# Fitting a nanobody to a Klebsiella LysR family regulator

How does a binder grip a surface where charged, polar and oily side chains lie side by side? Covering a nonpolar group is generally favorable, but covering a polar one strips away water that the binder must make up for. The site considered here, on a LysR family transcriptional regulator from Klebsiella, poses this problem across its helices and a connecting loop.

Target sequence: MELRQCRYFISVAKLGSISQAALELHIAQPALTRQMQKLEEDLRVTLFNRTGRGVQLTDAGSQFLVDAEILINNVTT

Starting nanobody sequence: EVQLVESGGGLVQPGGSLRLSCTTSTSIFSDLDMGWYRQAPGKQRELVASILVDDDADYADSMKGRFTISRDNARNTVFLEMNNLTTEDTAVYYCNAVNILSVHGLENYWGQGTQVTVSS

Predicted starting complex, target first:
């Protein structure tokens, strides 16, 4: 897990949309999708629901968002 | 401050090739996600290609297979190789850099652009 992946994840989680997060981050949407898949693989947890109803956090995803924001805040402040 | 300088634009015939370069003197180049955007007259600026710090690259669908983005951290340079150009590729091409871990949150930088004109 790399710190940049936490920043990508926070954007996806807060915007509720991979495509909107990709626009904000100035990266291609497929690249952001791959980074989120790599993050889930590295953590060995599912962070997003696979229901096909856009981007929704699992319970693990919601818990990770809290941790990720704390981690990013400690590094960038 | 990150300053980006594009070069390599110009006039080319359809079917031709160009290589764009974007150079900076910043010490944080290896921490930047880089990208190329373009804007044709009367149109919105659109993503052409992006390359992350780990060299993970991607392209807009219409550029796939024709354009290649790469980065050289030793020379603080990102490249866009453009092949099989058509008149629809005529635009100003902008280099973009993003520091997603800046102390000020997300910091986004743009070059002044380089003109690419594809005309017979």
């Amino acid at each position: 897990m790399e710190l940049r992946q936490c920043r990508y994840f926070i954007s996806v989680a807060k915007l509720g949309s991979i495509s909107q997060a990709a626009l904000e981050l100035h990266i291609a949407q497929p690249a952001l999708t791959r980074q989120m898949q790599k993050l889930e693989e590295d953590l060995r947890v599912t962070l997003f629901n696979r229901t096909g109803r856009g981007v929704q956090l699992t319970d693990a995803g919601s818990q990770f968002l809290v941790d990720a924001e704390i981690l990013i805040n400690n590094v960038t402040t | 401050e990150v300053q980006l300088v594009e070069s390599g634009g110009g006039l080319v015939q359809p079917g031709g090739s160009l290589r764009l370069s974007c150079t900076t003197s910043t010490s944080i180049f290896s921490d930047l996600d880089m990208g190329w955007y373009r804007q044709a007259p009367g149109k919105q600026r659109e993503l052409v290609a992006s390359i992350l710090v780990d060299d993970d690259a991607d392209y807009a669908d219409s550029m796939k297979g024709r354009f290649t983005i790469s980065r050289d951290n030793a020379r603080n340079t990102v490249f866009l190789e453009m092949n099989n150009l058509t008149t629809e590729d005529t635009a100003v091409y902008y280099c973009n850099a993003v520091n997603i871990l800046s102390v000020h949150g997300l910091e986004n930088y743009w070059g002044q652009g380089t003109q690419v004109t594809v005309s017979s």

All structures and binding outcomes here are computational predictions, and none has been measured. Residues are numbered sequentially along each chain, without an antibody numbering scheme. Each trial makes replacements in the incumbent, the best design so far, within the binder's variable loops, CDR1, CDR2 and CDR3.

## Trial 1: Positions 50 and 52

Replacing S to G at position 50 and L to G at position 52, both in CDR2, is predicted to diminish binding greatly. In the starting design, both residues rest against target I27, while binder S50 hydrogen-bonds to the target's A28 backbone and binder L52 meets target Q35. The variant cannot be placed reliably, plausibly because glycines remove this packing and loosen the loop. The starting design remains the incumbent.

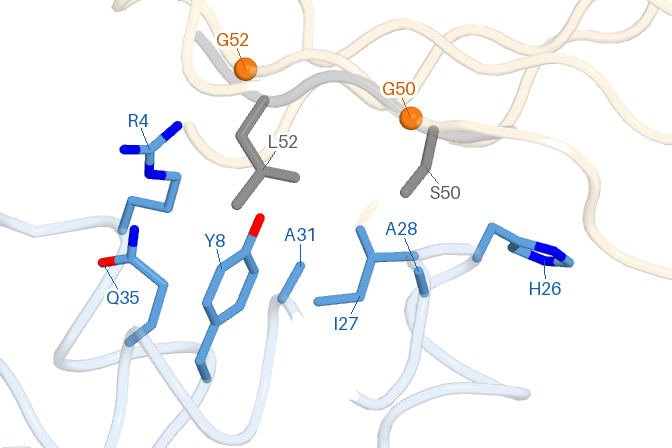
S to G at position 50 and L to G at position 52, with old side chains gray, new ones orange, and target residues, including I27, A28 and Q35, blue. In every panel, a dashed line is a polar contact in that particular model; the description keeps to bonds found in a majority of the models.

## Trial 2: Positions 100 and 103

With I to V at position 100 and V to P at position 103, both in CDR3, predicted affinity is higher. The smaller V100 still packs against target R4 and Y8, though no longer R7, and binder L106 gains contact with target E24. Position 103 only grazes target T76 before and after. A trimmer side chain or a stiffer backbone may help the loop settle. Both replacements are carried forward.

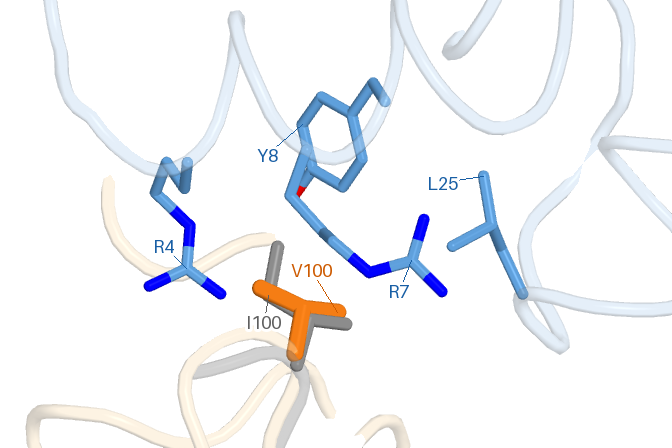
I to V at position 100, beside target R4, R7, Y8 and L25.

## Trial 3: Positions 106 and 108

The CDR3 replacements L to I at position 106 and N to A at position 108 give a better predicted binder. Isoleucine keeps leucine's contacts with target E24 and L25 and adds R7, to which the binder's V100 backbone now hydrogen-bonds. Alanine gives up a hydrogen bond to target H26 but still lies against it. The gains around R7 may outweigh that loss, and the pair joins the incumbent.

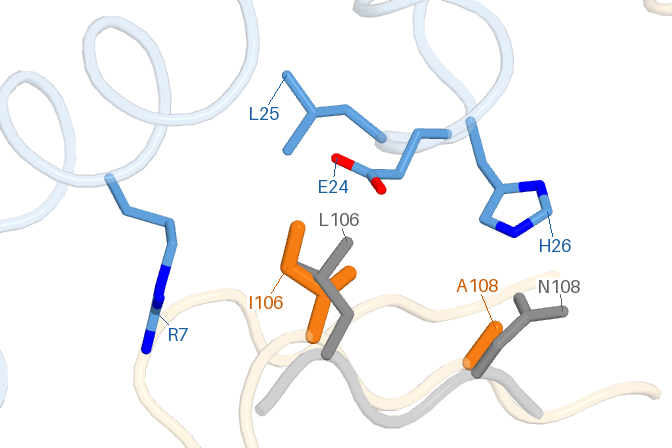
L to I at position 106 and N to A at position 108, with target R7, E24, L25 and H26.

## Trial 4: Positions 33 and 55

Together, D to N at position 33 in CDR1 and D to G at position 55 in CDR2 are predicted to boost binding. Neutral N33 preserves the hydrogen bond to target Y8, while the salt bridge to target R4 passes to binder D31. Position 55 makes no lasting target contact in either form, and binder S50 eases away from target I27. One nearby acid may be enough for R4, although the glycine could also contribute. Both replacements stay.

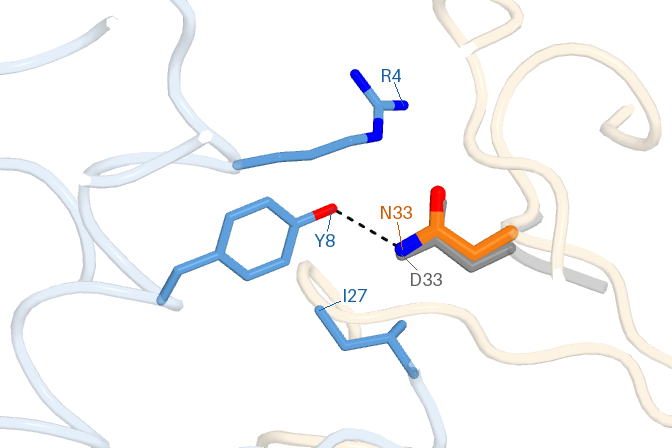
D to N at position 33, near target R4, Y8 and I27.

## Trial 5: Position 105

Predicted affinity is essentially unchanged by G to Y at position 105 in CDR3. Glycine merely brushes target R7, whereas tyrosine lies against R7 and E24 and hydrogen-bonds to the latter. The added contacts bring no evident advantage, perhaps because burying polar groups has its own cost. The incumbent keeps glycine.

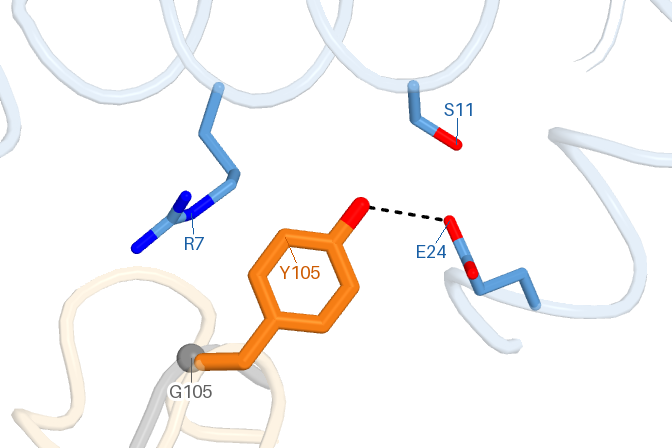
G to Y at position 105, with target R7, S11 and E24.

## Trial 6: Positions 52 and 58

Combining L to S at position 52 with D to E at position 58, both in CDR2, produces a far poorer predicted binder. Small, polar serine cannot reproduce leucine's packing against target I27 and Q35. Glutamate still touches target A28 but loses P30 and the salt bridge to R34, despite keeping the charge. Binder D31 also loses its bridge to target R4, and new CDR3 contacts with target H26 and R7 apparently do not compensate. The incumbent stands.

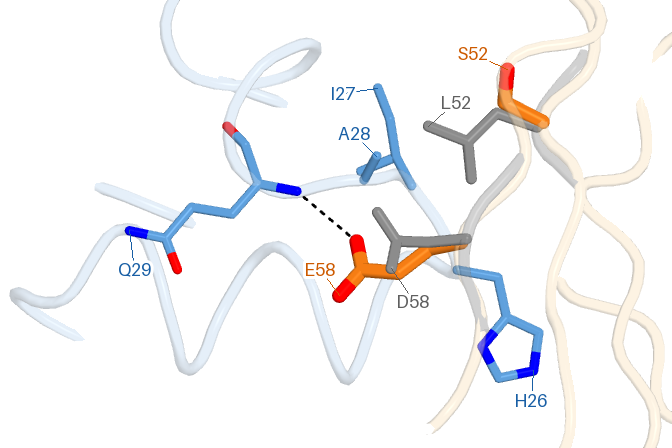
L to S at position 52 and D to E at position 58 near target H26, I27 and A28, with the old binder laid onto the new pose.

## Trial 7: Positions 57 and 103

Making A to G at position 57 in CDR2 and P to L at position 103 in CDR3 leaves predicted binding about the same. Leucine now packs against target T76, but position 57 loses its backbone hydrogen bond to target R34, and binder D56 loses its polar links to target R34 and Q35. New packing, including against target I27 and A31, may offset these losses. Neither replacement is kept.

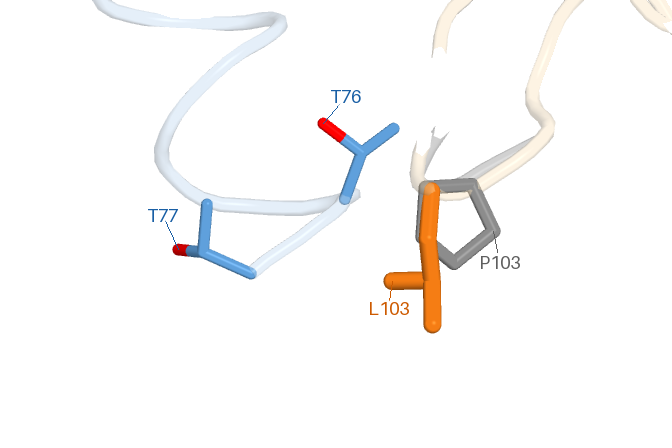
P to L at position 103, beside target T76 and T77.

## Trial 8: Positions 56 and 106

After D to N at position 56 in CDR2 and I to F at position 106 in CDR3, predicted affinity is lower. Uncharged N56 forfeits the salt bridge to target R34 and the hydrogen bond to Q35. The bulkier F106 retains target E24 and L25 but misses R7. Either could be responsible, although trial 7 loses the same bonds at position 56 without a net penalty. The incumbent is unchanged.

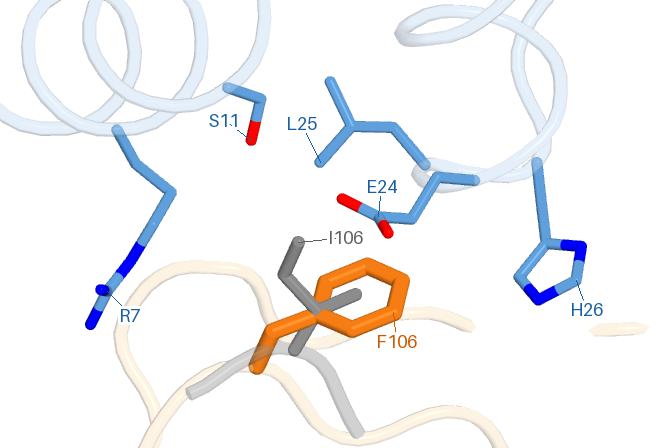
I to F at position 106, with target R7, E24 and L25.

## Trial 9: Positions 31 and 53

The pair D to S at position 31 in CDR1 and V to L at position 53 in CDR2 is predicted to diminish binding. Binder D31 holds target R4 through a salt bridge and a backbone hydrogen bond, and serine keeps neither. Position 53 still packs against R4, but CDR2 loses hydrogen bonds to target R34 and Q35. The missing charge may be the cause, or the larger leucine may shift its loop. Both are discarded.

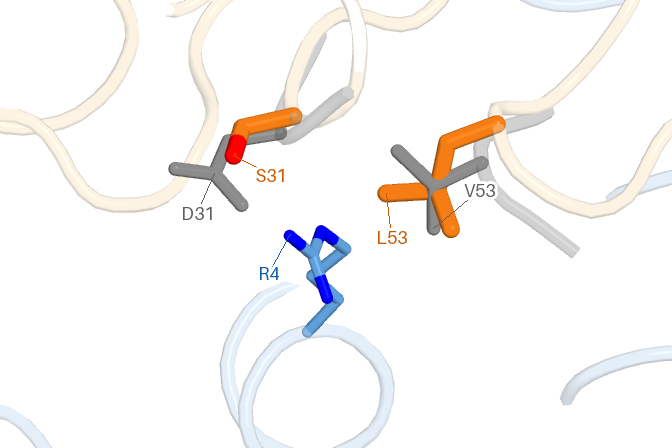
D to S at position 31 and V to L at position 53, around target R4.

## Trial 10: Positions 100 and 106

In CDR3, V to M at position 100 and I to L at position 106 make a poorer predicted binder. Methionine trades packing against target R7 for L25, while keeping the backbone hydrogen bond to R7. Leucine retains target L25 but loses R7 and E24. This suggests that valine and isoleucine, which branch close to the backbone, fit better around R7. The incumbent retains them.

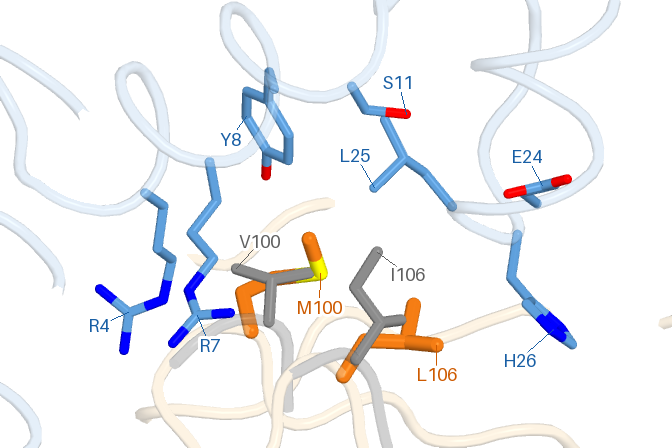
V to M at position 100 and I to L at position 106, among target R4, R7, Y8, E24 and L25.

## Trial 11: Positions 96 and 101

With N to R at position 96 and L to F at position 101, both in CDR3, predicted affinity is much lower. Arginine turns a glancing contact with target H26 into packing and a hydrogen bond, and phenylalanine meets target L3 and R4 as leucine does. Elsewhere, binder L47 loses target A28 and binder V100 loses target R4. These contacts do not readily explain so large a drop. Neither replacement is adopted.

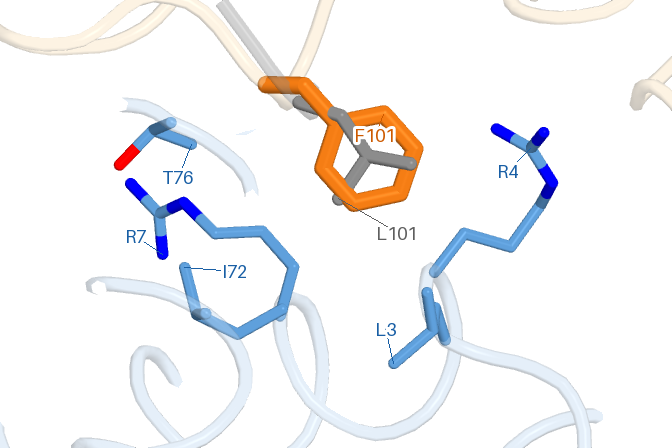
L to F at position 101, near target L3, R4, I72 and T76.

## Trial 12: Positions 52 and 57

Introducing L to R at position 52 and A to H at position 57 in CDR2 is predicted to diminish binding sharply. In the incumbent, L52 packs against target I27 and Q35, and the A57 backbone hydrogen-bonds to target R34. No trustworthy bound arrangement emerges for the variant. A charged side chain probably suits nonpolar I27 poorly, and histidine may add crowding. The incumbent holds.

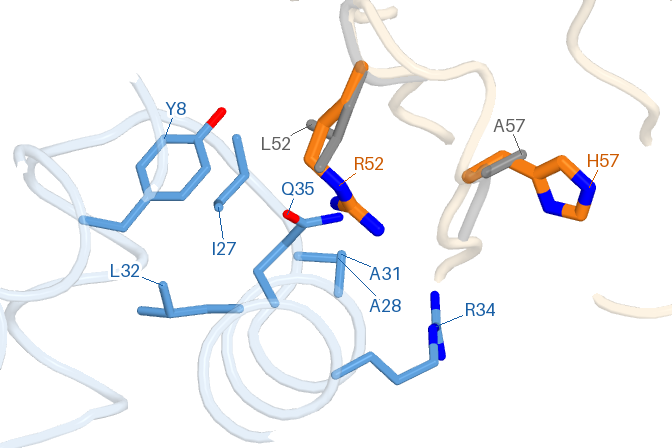
L to R at position 52 and A to H at position 57 near target I27, R34 and Q35, with the variant laid onto the earlier design's pose.

## Trial 13: Position 50

On its own, S to N at position 50 in CDR2 gives a comparable predicted binder. The incumbent's serine only skims target I27 and A28, whereas asparagine packs against I27 and hydrogen-bonds to the A28 backbone. However, other CDR2 residues lose contacts with target P30, R34 and Q35, which may cancel the gain. Serine stays.

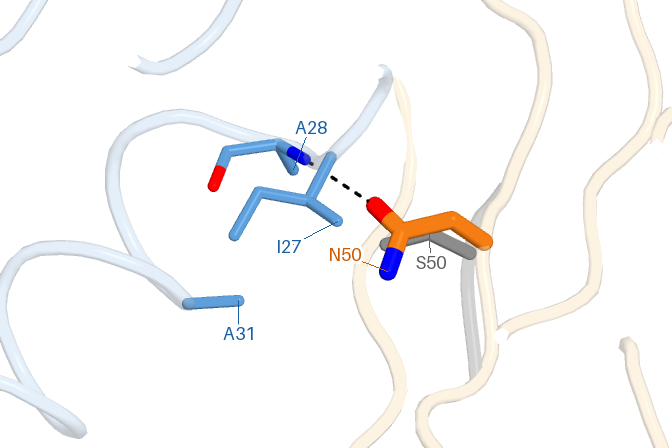
S to N at position 50, beside target I27, A28 and A31.

## Trial 14: Position 58

The single replacement D to A at position 58 in CDR2 is predicted to boost binding. Aspartate touches target A28 and P30 and forms a salt bridge with R34. Alanine instead nestles against target P30 and A31, and binder S50 regains its packing against target I27. Because binder D56 already pairs with R34, a small nonpolar group may serve this spot better than another acid. The variant becomes the incumbent.

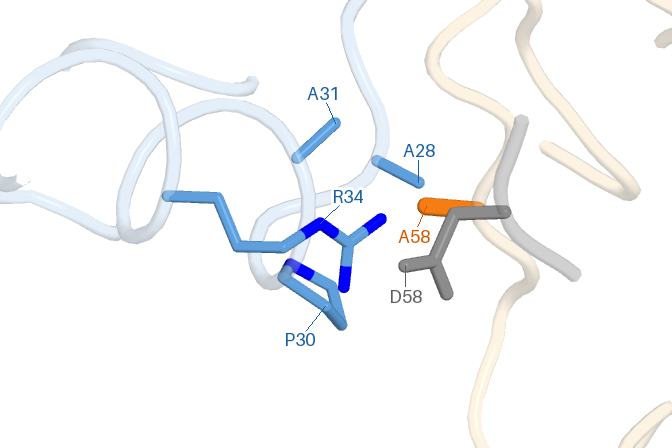
D to A at position 58, with target A28, P30, A31 and R34.

## Trial 15: Positions 54 and 56

Changing D to T at position 54 and D to R at position 56, both in CDR2, yields a much poorer predicted binder. The incumbent's D54 and D56 form salt bridges with target K38 and R34, respectively, and both hydrogen-bond to target Q35. Neither new residue keeps a stable contact, and the binder sits differently. Removing acids and adding a positive charge beside this basic helix probably turns attraction into repulsion. The aspartates are retained.

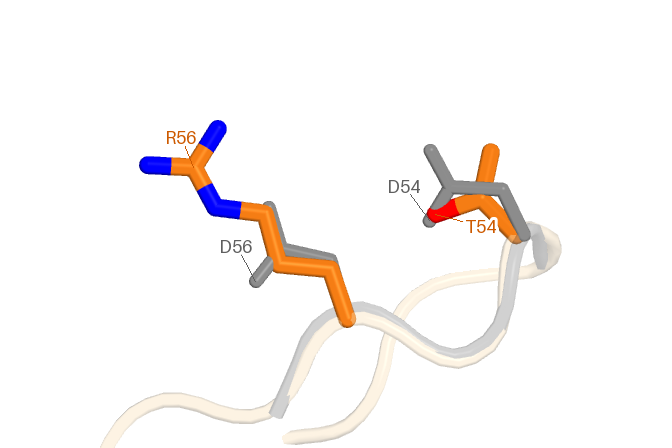
D to T at position 54 and D to R at position 56, with the old binder laid onto the new pose and no target residue close enough to draw.

## Trial 16: Positions 31 and 58

When D to A at position 31 in CDR1 accompanies A to K at position 58 in CDR2, predicted affinity is far lower. Position 31 lets go of target R4, and position 58 leaves target P30 and A31 for a faint contact with Q63 as the binder changes pose. Both the lost salt bridge and a long, positive side chain near target R34 are plausible causes. Neither replacement is carried forward.

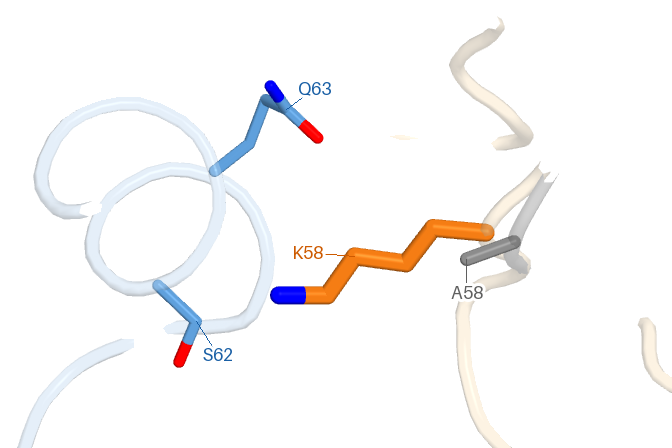
A to K at position 58 near target S62 and Q63, with the old binder laid onto the new pose.

## The final design

The best design overall comes from trial 14, with much higher predicted affinity than the start. Its retained replacements give the binder N33, G55, A58, V100, P103, I106 and A108.

Final nanobody sequence: EVQLVESGGGLVQPGGSLRLSCTTSTSIFSDLNMGWYRQAPGKQRELVASILVDGDAAYADSMKGRFTISRDNARNTVFLEMNNLTTEDTAVYYCNAVNVLSPHGIEAYWGQGTQVTVSS

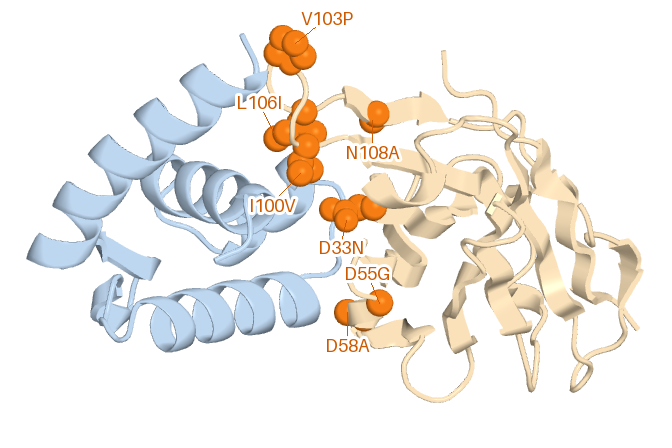
The whole final complex, with the target pale blue, the binder pale orange, and side chains that differ from the start shown as orange spheres.

## What this target wants from a binder

The predictions favor selectively placed acids: binder D31 facing target R4, and binder D54 and D56 facing target K38, R34 and Q35. More acid is not always helpful, since neutral asparagine at binder position 33 suffices for target Y8, and alanine is preferred at binder position 58.

They also favor well-fitted aliphatic side chains. Binder L52 covers target I27, while binder V100, L101 and I106 together pack against target L3, R4, R7, Y8, E24 and L25. Most of these preferences are inferred from paired replacements, and only the gain at position 58 is isolated.

The predictions argue against introducing positive charges at binder positions 52, 56 and 58, stripping away L52 or D31, and combining arginine at 96 with phenylalanine at 101. Extra contacts alone, as with tyrosine at 105, need not raise predicted affinity. The favored binder keeps acids opposite the target's key basic residues and compact nonpolar side chains between them.